# Substitutions in a minibinder against a Kriegella aquimaris protein

The target, a predicted secreted protein from Kriegella aquimaris or possibly one domain of it: MGTLYFLNVEYTEKDSGKTIVLETVPFEFAVKLDENSTTGYLWEIAALPDHIKLVKKDLVLPKSRMAGATNSRIFEFSVKEKVAGRLGLNNCRPWDNNDIVDSFVLDFAIN

The starting binder, 72 residues long: PPPPEAPAAGRKVSDAEFREIVAEAVRDFRAGRLVRLPDGEVLSAMEYVLYVAQFNERSDEEVRRVLREAAQ

Co-folded model of the target and the binder:
Amino acid sequence: MGTLYFLNVEYTEKDSGKTIVLETVPFEFAVKLDENSTTGYLWEIAALPDHIKLVKKDLVLPKSRMAGATNSRIFEFSVKEKVAGRLGLNNCRPWDNNDIVDSFVLDFAIN
Amino acid sequence: PPPPEAPAAGRKVSDAEFREIVAEAVRDFRAGRLVRLPDGEVLSAMEYVLYVAQFNERSDEEVRRVLREAAQ
């Protein structure tokens, strides 16, 4: 049994509000969220705890520019030291941070 | 008169040209206009910005900053 299981942790919208207890470091994870960029609402990081590093952003645009297509916004993080704090992302328009249509939260805890 | 044809999304552009592309796209977005490409492809203004930015390897931070500036 390899350690690959821990390296493939991916959170999606259904995981918002979960508490993540850091047992070991480094801990790597992704957050993958749906986005309808045609409306100008894009996911952005709103709160990033100390010691959690954004190591990669990806935007997967639909190959077809069909009506109703959504893109996926992917954030990859690495935690190299145990940390407590809230990771928060908002789905908002870049020109109006108060125009938020959705949010995503993970609460990190040390045990 | 109909709006002019937009440049191909798969073309390298300068920093200054990128800002102008985004500014025009914000105007199109606000007006509810779609963007017509030379090959006949039609995109929303926001999609056009994202495809141009991706082809030109613009960082997410730059894209958001330029969008904010254009929306002022």

The site on the target combined strand residues (Leu42 to Glu44, Lys57, Leu59, Arg73) with loops spanning Ser37 to Gly40, Leu61 to Ala69, and Pro94 to Trp95. The binder faced it with three helices and a short strand.

Every structure and outcome here came from prediction, and no binding was measured. Each mutant was made from, and compared with, the best design up to that point, called the template.

## Arg64→Val/Ala71→Phe

On the binder's third helix, Arg64 touched target Leu42 and Pro94, hydrogen-bonded to the Trp43 backbone and formed a salt bridge with Glu44, despite the like charge of Arg73 nearby. Binder Ala71 rested on target Trp95. The mutant came out behind in the prediction and could not be placed reliably. Valine cannot make arginine's polar contacts, though crowding by the phenylalanine may also have mattered.

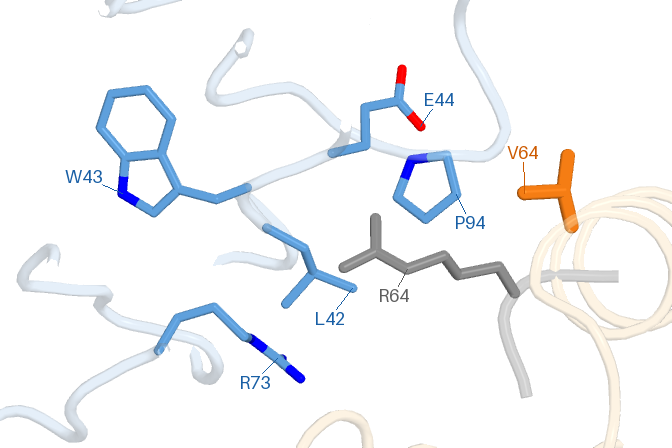
Arg64→Val near target Leu42, Trp43, Glu44, Arg73 and Pro94, with the old side chain gray, the new one orange and target residues blue. Each close-up shows one of several predicted models, with close polar atoms joined by dashes; only those that persist from model to model count as bonds in the text.

## Tyr51→His

Binder Tyr51, on the second helix, lay against target Leu61 and hydrogen-bonded to the Pro62 backbone. The calculation favored this substitution, and it entered the template. Histidine gave up that bond but kept Leu61 and touched target Arg65, while binder Glu47 gained a hydrogen bond to target Thr38. The smaller ring may have fitted better beside the loop.

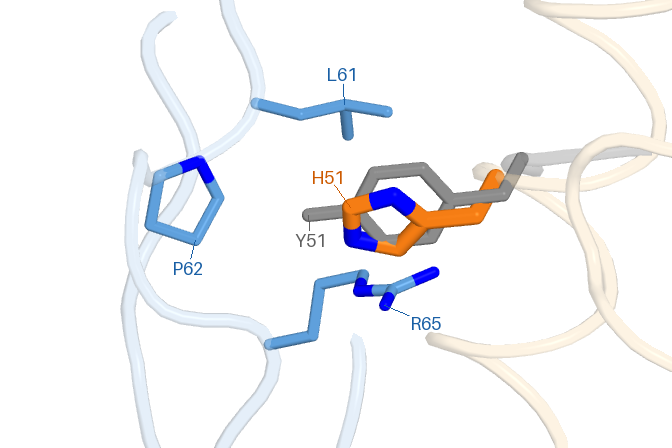
Tyr51→His with target Leu61, Pro62 and Arg65.

## His51→Arg/Asp60→Ile/Arg64→Val

Binder His51 touched target Leu61 and Arg65. On the third helix, Asp60 formed salt bridges with target Lys57 and Arg73, and Arg64 paired with target Glu44. The predicted loss was large, with no dependable binding geometry. Stripping both charges from the helix probably hurt, and Arg51 may have repelled target Arg65.

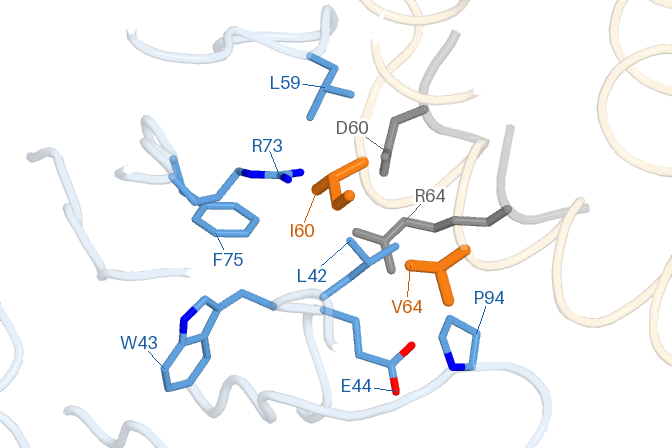
Arg64→Val and Asp60→Ile with target Leu42, Trp43, Glu44, Leu59, Arg73, Phe75 and Pro94.

## Met46→Phe/Glu47→Gln

Early in the binder's second helix, Met46 contacted target Gly40 and Trp95, and Glu47 hydrogen-bonded to target Thr38. The prediction was essentially unchanged, so the template stayed. Phe46 kept methionine's partners and added target Thr39, whereas Gln47 only grazed the loops. Binder Phe29 lost target Trp95 and binder Glu41 lost target Arg65, so gains and losses may have cancelled.

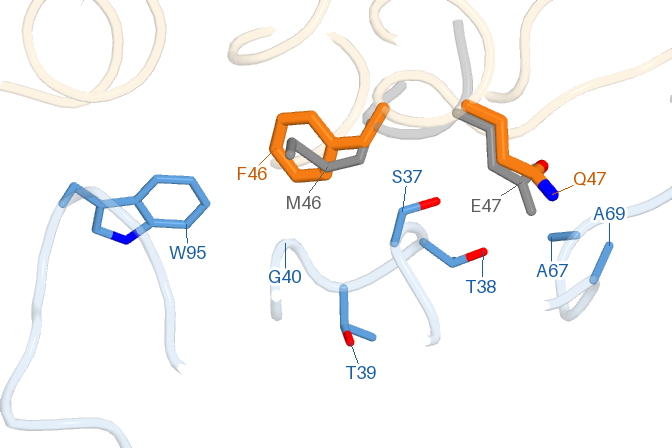
Glu47→Gln and Met46→Phe with target Ser37, Thr38, Thr39, Gly40, Ala67, Ala69 and Trp95.

## Asp39→Tyr/Glu61→Trp/Arg64→Leu

Each of these binder residues held a salt bridge with the target: loop residue Asp39 with Arg65, and third-helix Glu61 and Arg64 with Lys57 and Glu44, respectively. By the model, this mutant was far less likely to bind, and its position was uncertain. Greasy side chains were presumably poor partners for those charges, although no single substitution could be blamed.

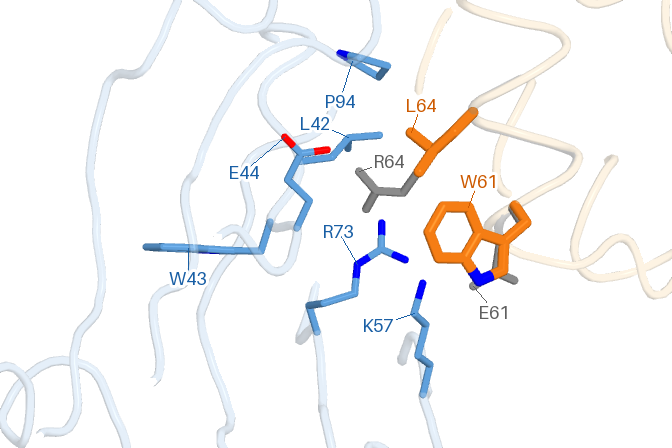
Arg64→Leu and Glu61→Trp, laid onto the template's pose, with target Leu42, Trp43, Glu44, Lys57, Arg73 and Pro94.

## Val35→Tyr/Gln54→Arg/Asp60→Ser

Val35, on the binder's first strand, had no steady partner. Second-helix Gln54 touched target Leu61 and hydrogen-bonded to the Leu59 backbone, while Asp60 bridged target Lys57 and Arg73. The calculation strongly disfavored the trio and produced no trustworthy complex. Removing an acid and adding a base plausibly suited this positive patch badly.

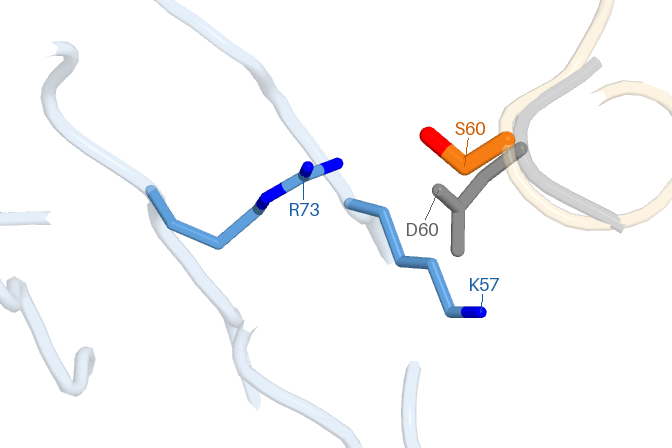
Asp60→Ser, laid onto the template's pose, with target Lys57 and Arg73.

## Leu67→Met

Leu67, on the binder's third helix, brushed target Pro94 and Trp95. The result was a predicted loss. Methionine made similarly faint contacts, extending to target Leu42. Elsewhere, binder Met46 lost target Gly40, and binder Glu47 touched target Thr38 without its hydrogen bond. The longer, more flexible side chain may have unsettled the neighboring helix.

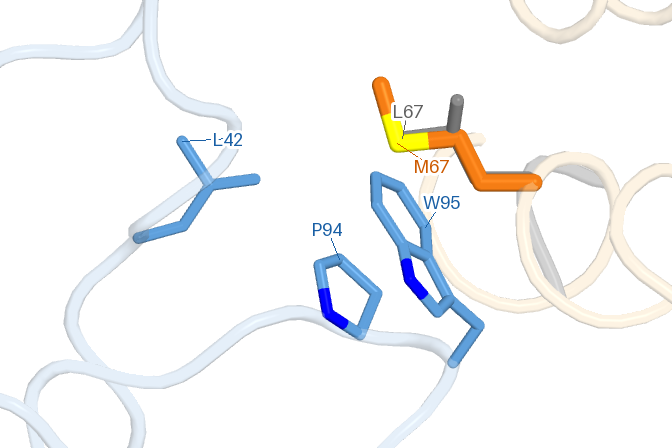
Leu67→Met with target Leu42, Pro94 and Trp95.

## Glu41→Lys/Val42→Leu/Glu61→Asp

On the binder's second strand, Glu41 formed a salt bridge with target Arg65, and Val42 skimmed target Arg65 to Ala67. Binder Glu61 paired with target Lys57. This combination fell behind in the prediction. Asp61 kept its bridge, but neither Lys41 nor Leu42 held a steady contact, and binder Glu47 traded its bond with target Thr38 for a bridge to Arg65. The strand's looser hold on the loop was a possible cause.

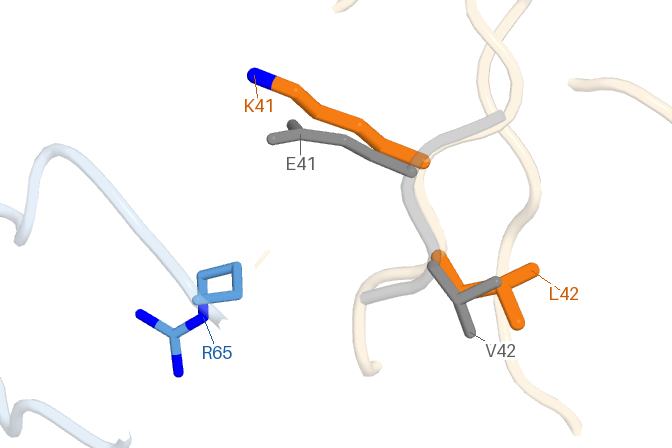
Glu41→Lys and Val42→Leu with target Arg65.

## Gly10→Asp/Ser44→Ala

Both positions lay in binder loops, where Gly10 had no lasting contact and Ser44 sat against target Thr38. The pair gave a predicted gain and was carried forward. Asp10 formed a salt bridge with target Arg65, and Ala44 stayed on Thr38. The new charge pair offered a plausible explanation, but neither substitution was tested alone.

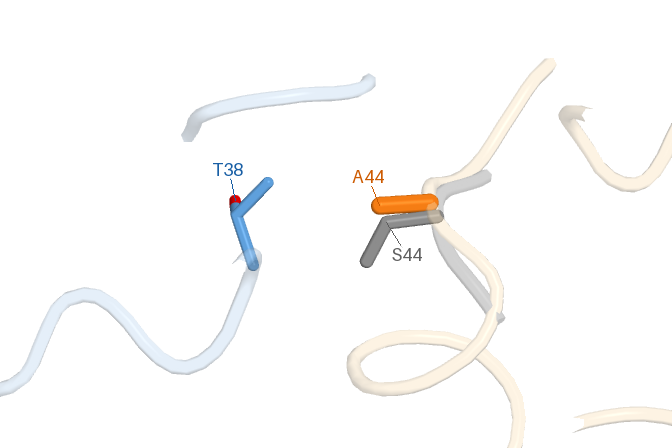
Ser44→Ala with target Thr38.

## Phe29→Gln/Arg68→Phe

Phe29, on the binder's first helix, covered target Thr39 and Trp95, while third-helix Arg68 lay along target Pro94 and Trp95. The mutant came out far behind in the prediction. It docked differently, with Gln29 against target Gly40 and Phe68 without a steady partner. Losing the contacts around Trp95 probably removed an anchor.

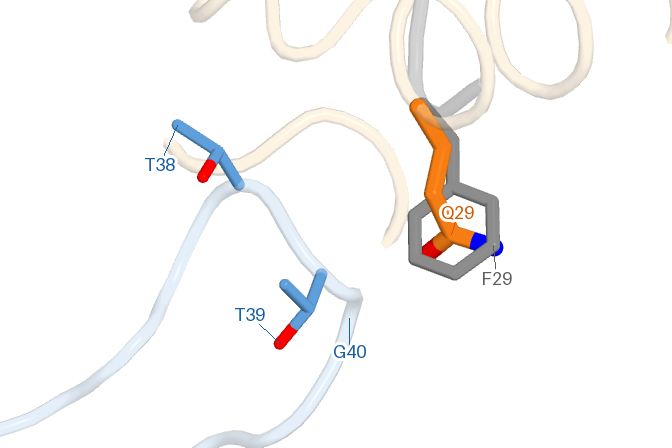
Phe29→Gln, with the old binder laid onto the new pose, near target Thr38, Thr39 and Gly40.

## His51→Gly/Arg68→Leu

Binder His51 leaned on target Leu61 and Arg65, and binder Arg68 on target Pro94 and Trp95. The model rated the mutant much less likely to bind and found no convincing placement. Glycine offers no side chain and tends to weaken helices, while leucine lacks arginine's reach, so separate parts of the interface may have suffered together.

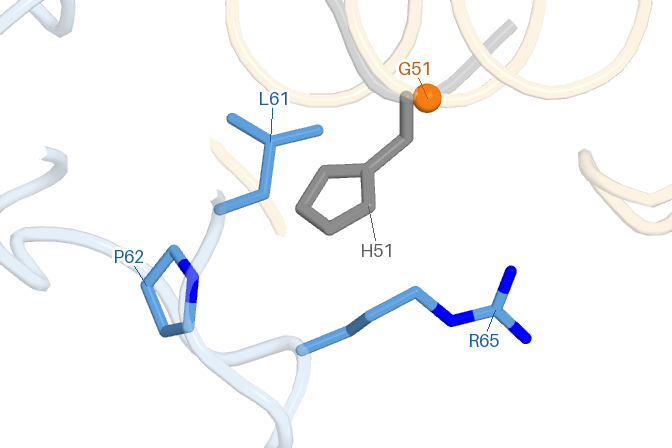
His51→Gly, laid onto the template's pose, with target Leu61, Pro62 and Arg65.

## Leu43→Phe

Leu43, on the binder's second strand, contacted target Arg65 and Met66. The substitution was disfavored by the calculation. Phenylalanine kept only Arg65, and the backbone hydrogen bond between binder Val42 and target Ala67 disappeared. The bulkier ring likely disturbed the strand's pairing with the loop.

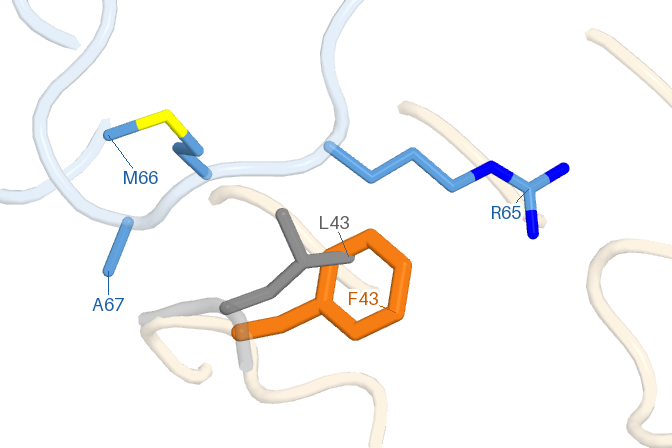
Leu43→Phe with target Arg65, Met66 and Ala67.

## Gln54→Val/Val66→Leu

Binder Gln54 hydrogen-bonded to the backbone of target Leu59 and touched Leu61; Val66, on the third helix, had no regular target contact. This mutant came out ahead in the prediction and became the template. Val54 nestled against both target leucines, while binder Leu50 let go of Leu61 and Leu66 stayed off the interface. A nonpolar side chain probably suited the leucine patch, though Leu66 may have helped by stabilizing its helix.

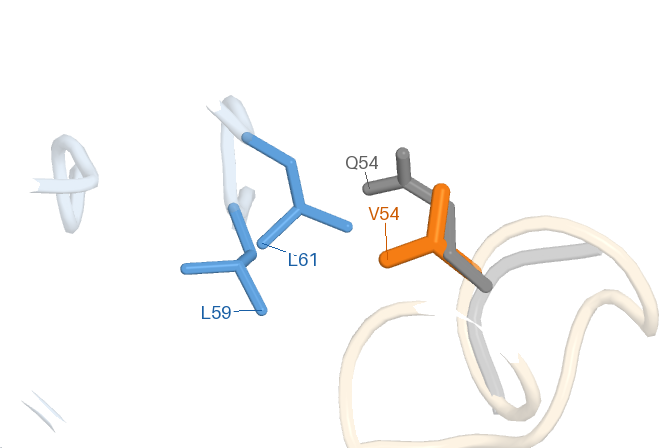
Gln54→Val with target Leu59 and Leu61.

## Leu50→Pro/Arg64→Val

Leu50, midway along the binder's second helix, touched target Leu59, and Arg64 still bonded to target Trp43 and Glu44. A large predicted loss followed, with no well-defined complex. Proline could have broken the helix, so the cost of losing Arg64 again could not be separated out.

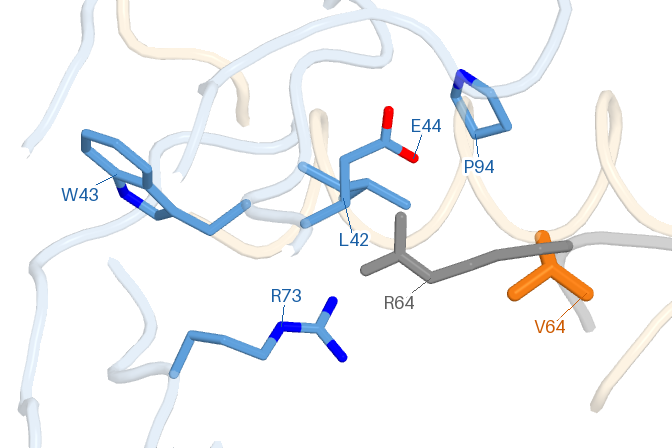
Arg64→Val, laid onto the template's pose, with target Leu42, Trp43, Glu44, Arg73 and Pro94.

## Phe29→Met/Leu34→Asp/Glu57→Gly

Binder Phe29 rested on target Thr39 and Trp95, while the binder's loop residues Leu34 and Glu57 had no steady partners. The calculation scarcely distinguished mutant from template, and the template was kept. Met29 preserved those contacts, and the loop positions stayed unengaged. Binder Met46 gained target Thr38, perhaps offsetting the contacts that binder Asp10, Val42 and Leu43 lost along target Arg65 to Ala67.

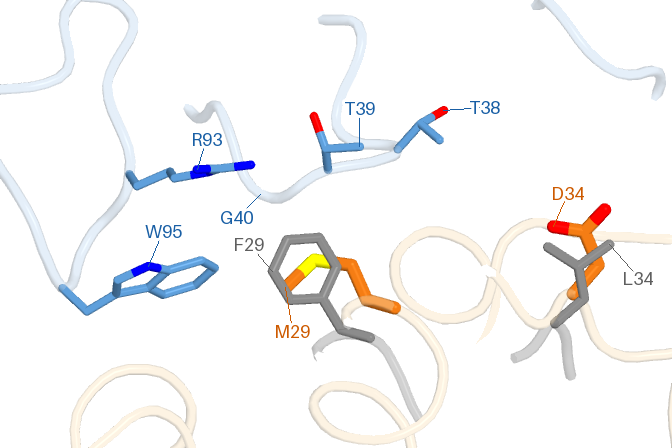
Phe29→Met and Leu34→Asp with target Thr38, Thr39, Gly40, Arg93 and Trp95.

## Phe29→Met

Here binder Phe29, the partner of target Thr39 and Trp95, was changed alone. The prediction came out about level, and the substitution was not adopted. Methionine touched the same residues, suggesting that a long nonpolar side chain could stand in for the ring.

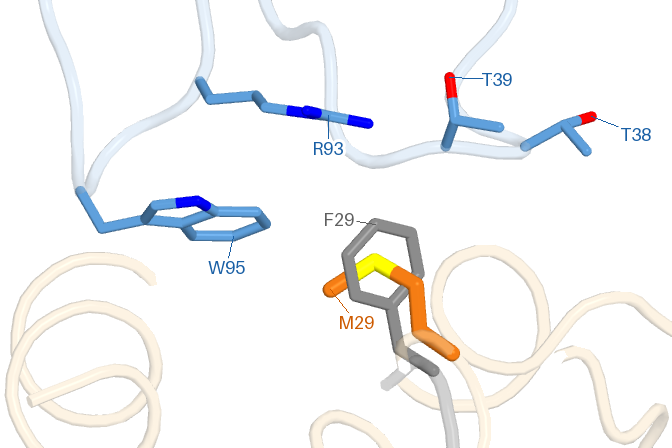
Phe29→Met with target Thr38, Thr39, Arg93 and Trp95.

## Phe29→Val/Met46→Leu

Binder Phe29 and Met46 both touched target Trp95, along with Thr39 and Gly40, respectively. The pair was heavily disfavored by the calculation. Val29 lost target Thr39, and Leu46 left Trp95 to lie against target Ser37, Gly40 and Leu42. Binder Arg64 lost target Pro94, although binder Arg68 gained a bridge to target Glu44. The shorter, branched side chains probably filled the space beside Trp95 poorly.

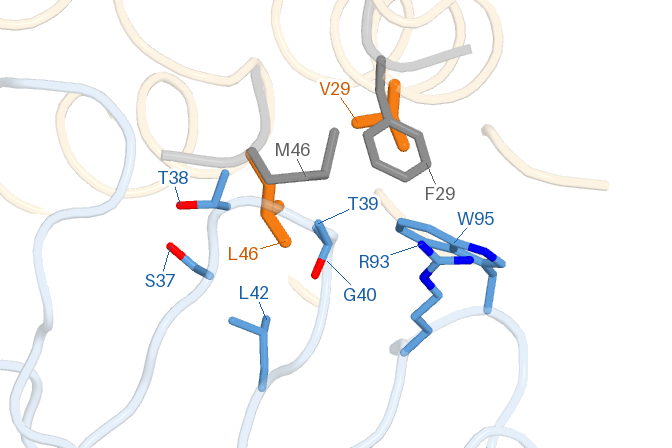
Met46→Leu and Phe29→Val with target Ser37, Thr38, Thr39, Gly40, Leu42, Arg93 and Trp95.

## Phe29→Met/Glu41→Arg/Ala44→Ser

Binder Phe29 contacted target Thr39 and Trp95, Glu41 bridged to target Arg65, and Ala44 touched target Thr38. By the model, this mutant was more likely to bind, and it replaced the template. Met29 and the restored Ser44 kept their partners, and binder Met46 gained target Ser37 and Thr38. Arg41 lay against target Arg65 without a salt bridge, while binder Asp10 and Leu43 lost their hold on that loop.

The contacts did not readily explain the gain. Met29 alone had been neutral, which pointed to the other substitutions or to the combination.

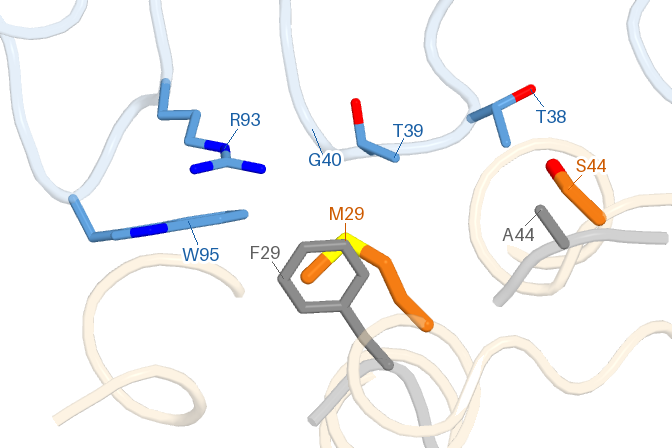
Phe29→Met and Ala44→Ser with target Thr38, Thr39, Gly40, Arg93 and Trp95.

## The resulting design and the target's preferences

That mutant was the best overall, far ahead of the start in the prediction and with a confidently modelled interface. It carried Gly10→Asp/Phe29→Met/Glu41→Arg/Tyr51→His/Gln54→Val/Val66→Leu.

Its sequence: PPPPEAPAADRKVSDAEFREIVAEAVRDMRAGRLVRLPDGRVLSAMEYVLHVAVFNERSDEEVRRLLREAAQ

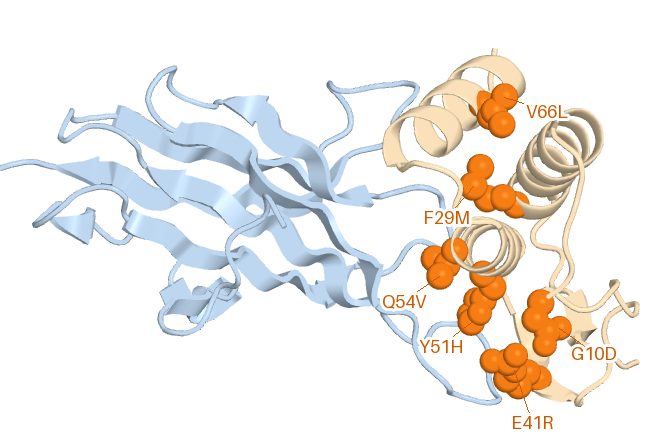
The final complex, with the target pale blue, the binder pale orange and side chains differing from the start as orange spheres.

The predictions favored nonpolar coverage of target Thr39, Pro94 and Trp95, supplied by phenylalanine or methionine at binder position 29, Leu67, the long stem of Arg68, and Ala71. Methionine or phenylalanine at binder position 46 suited the loop around target Gly40. Against target Leu59 and Leu61, the favored binder residues were Leu50, a compact His51 and a nonpolar Val54.

The calculation also favored keeping binder Asp60 opposite target Lys57 and Arg73, and binder Arg64 reaching the target's Trp43 backbone. Every mutant lacking Asp60, Arg64 or Arg68 fell behind, though always with other substitutions present. Along target Arg65 to Ala67, the best design held on through backbone hydrogen bonds from binder Asp39 and Val42, and needed no acid at position 41.

The predictions argued against phenylalanine at binder position 43 and methionine at 67. With less certainty, since these came in combinations, they also disfavored short or polar residues at 29, glycine or proline in the second helix, and nonpolar replacements for the third helix's charged contacts.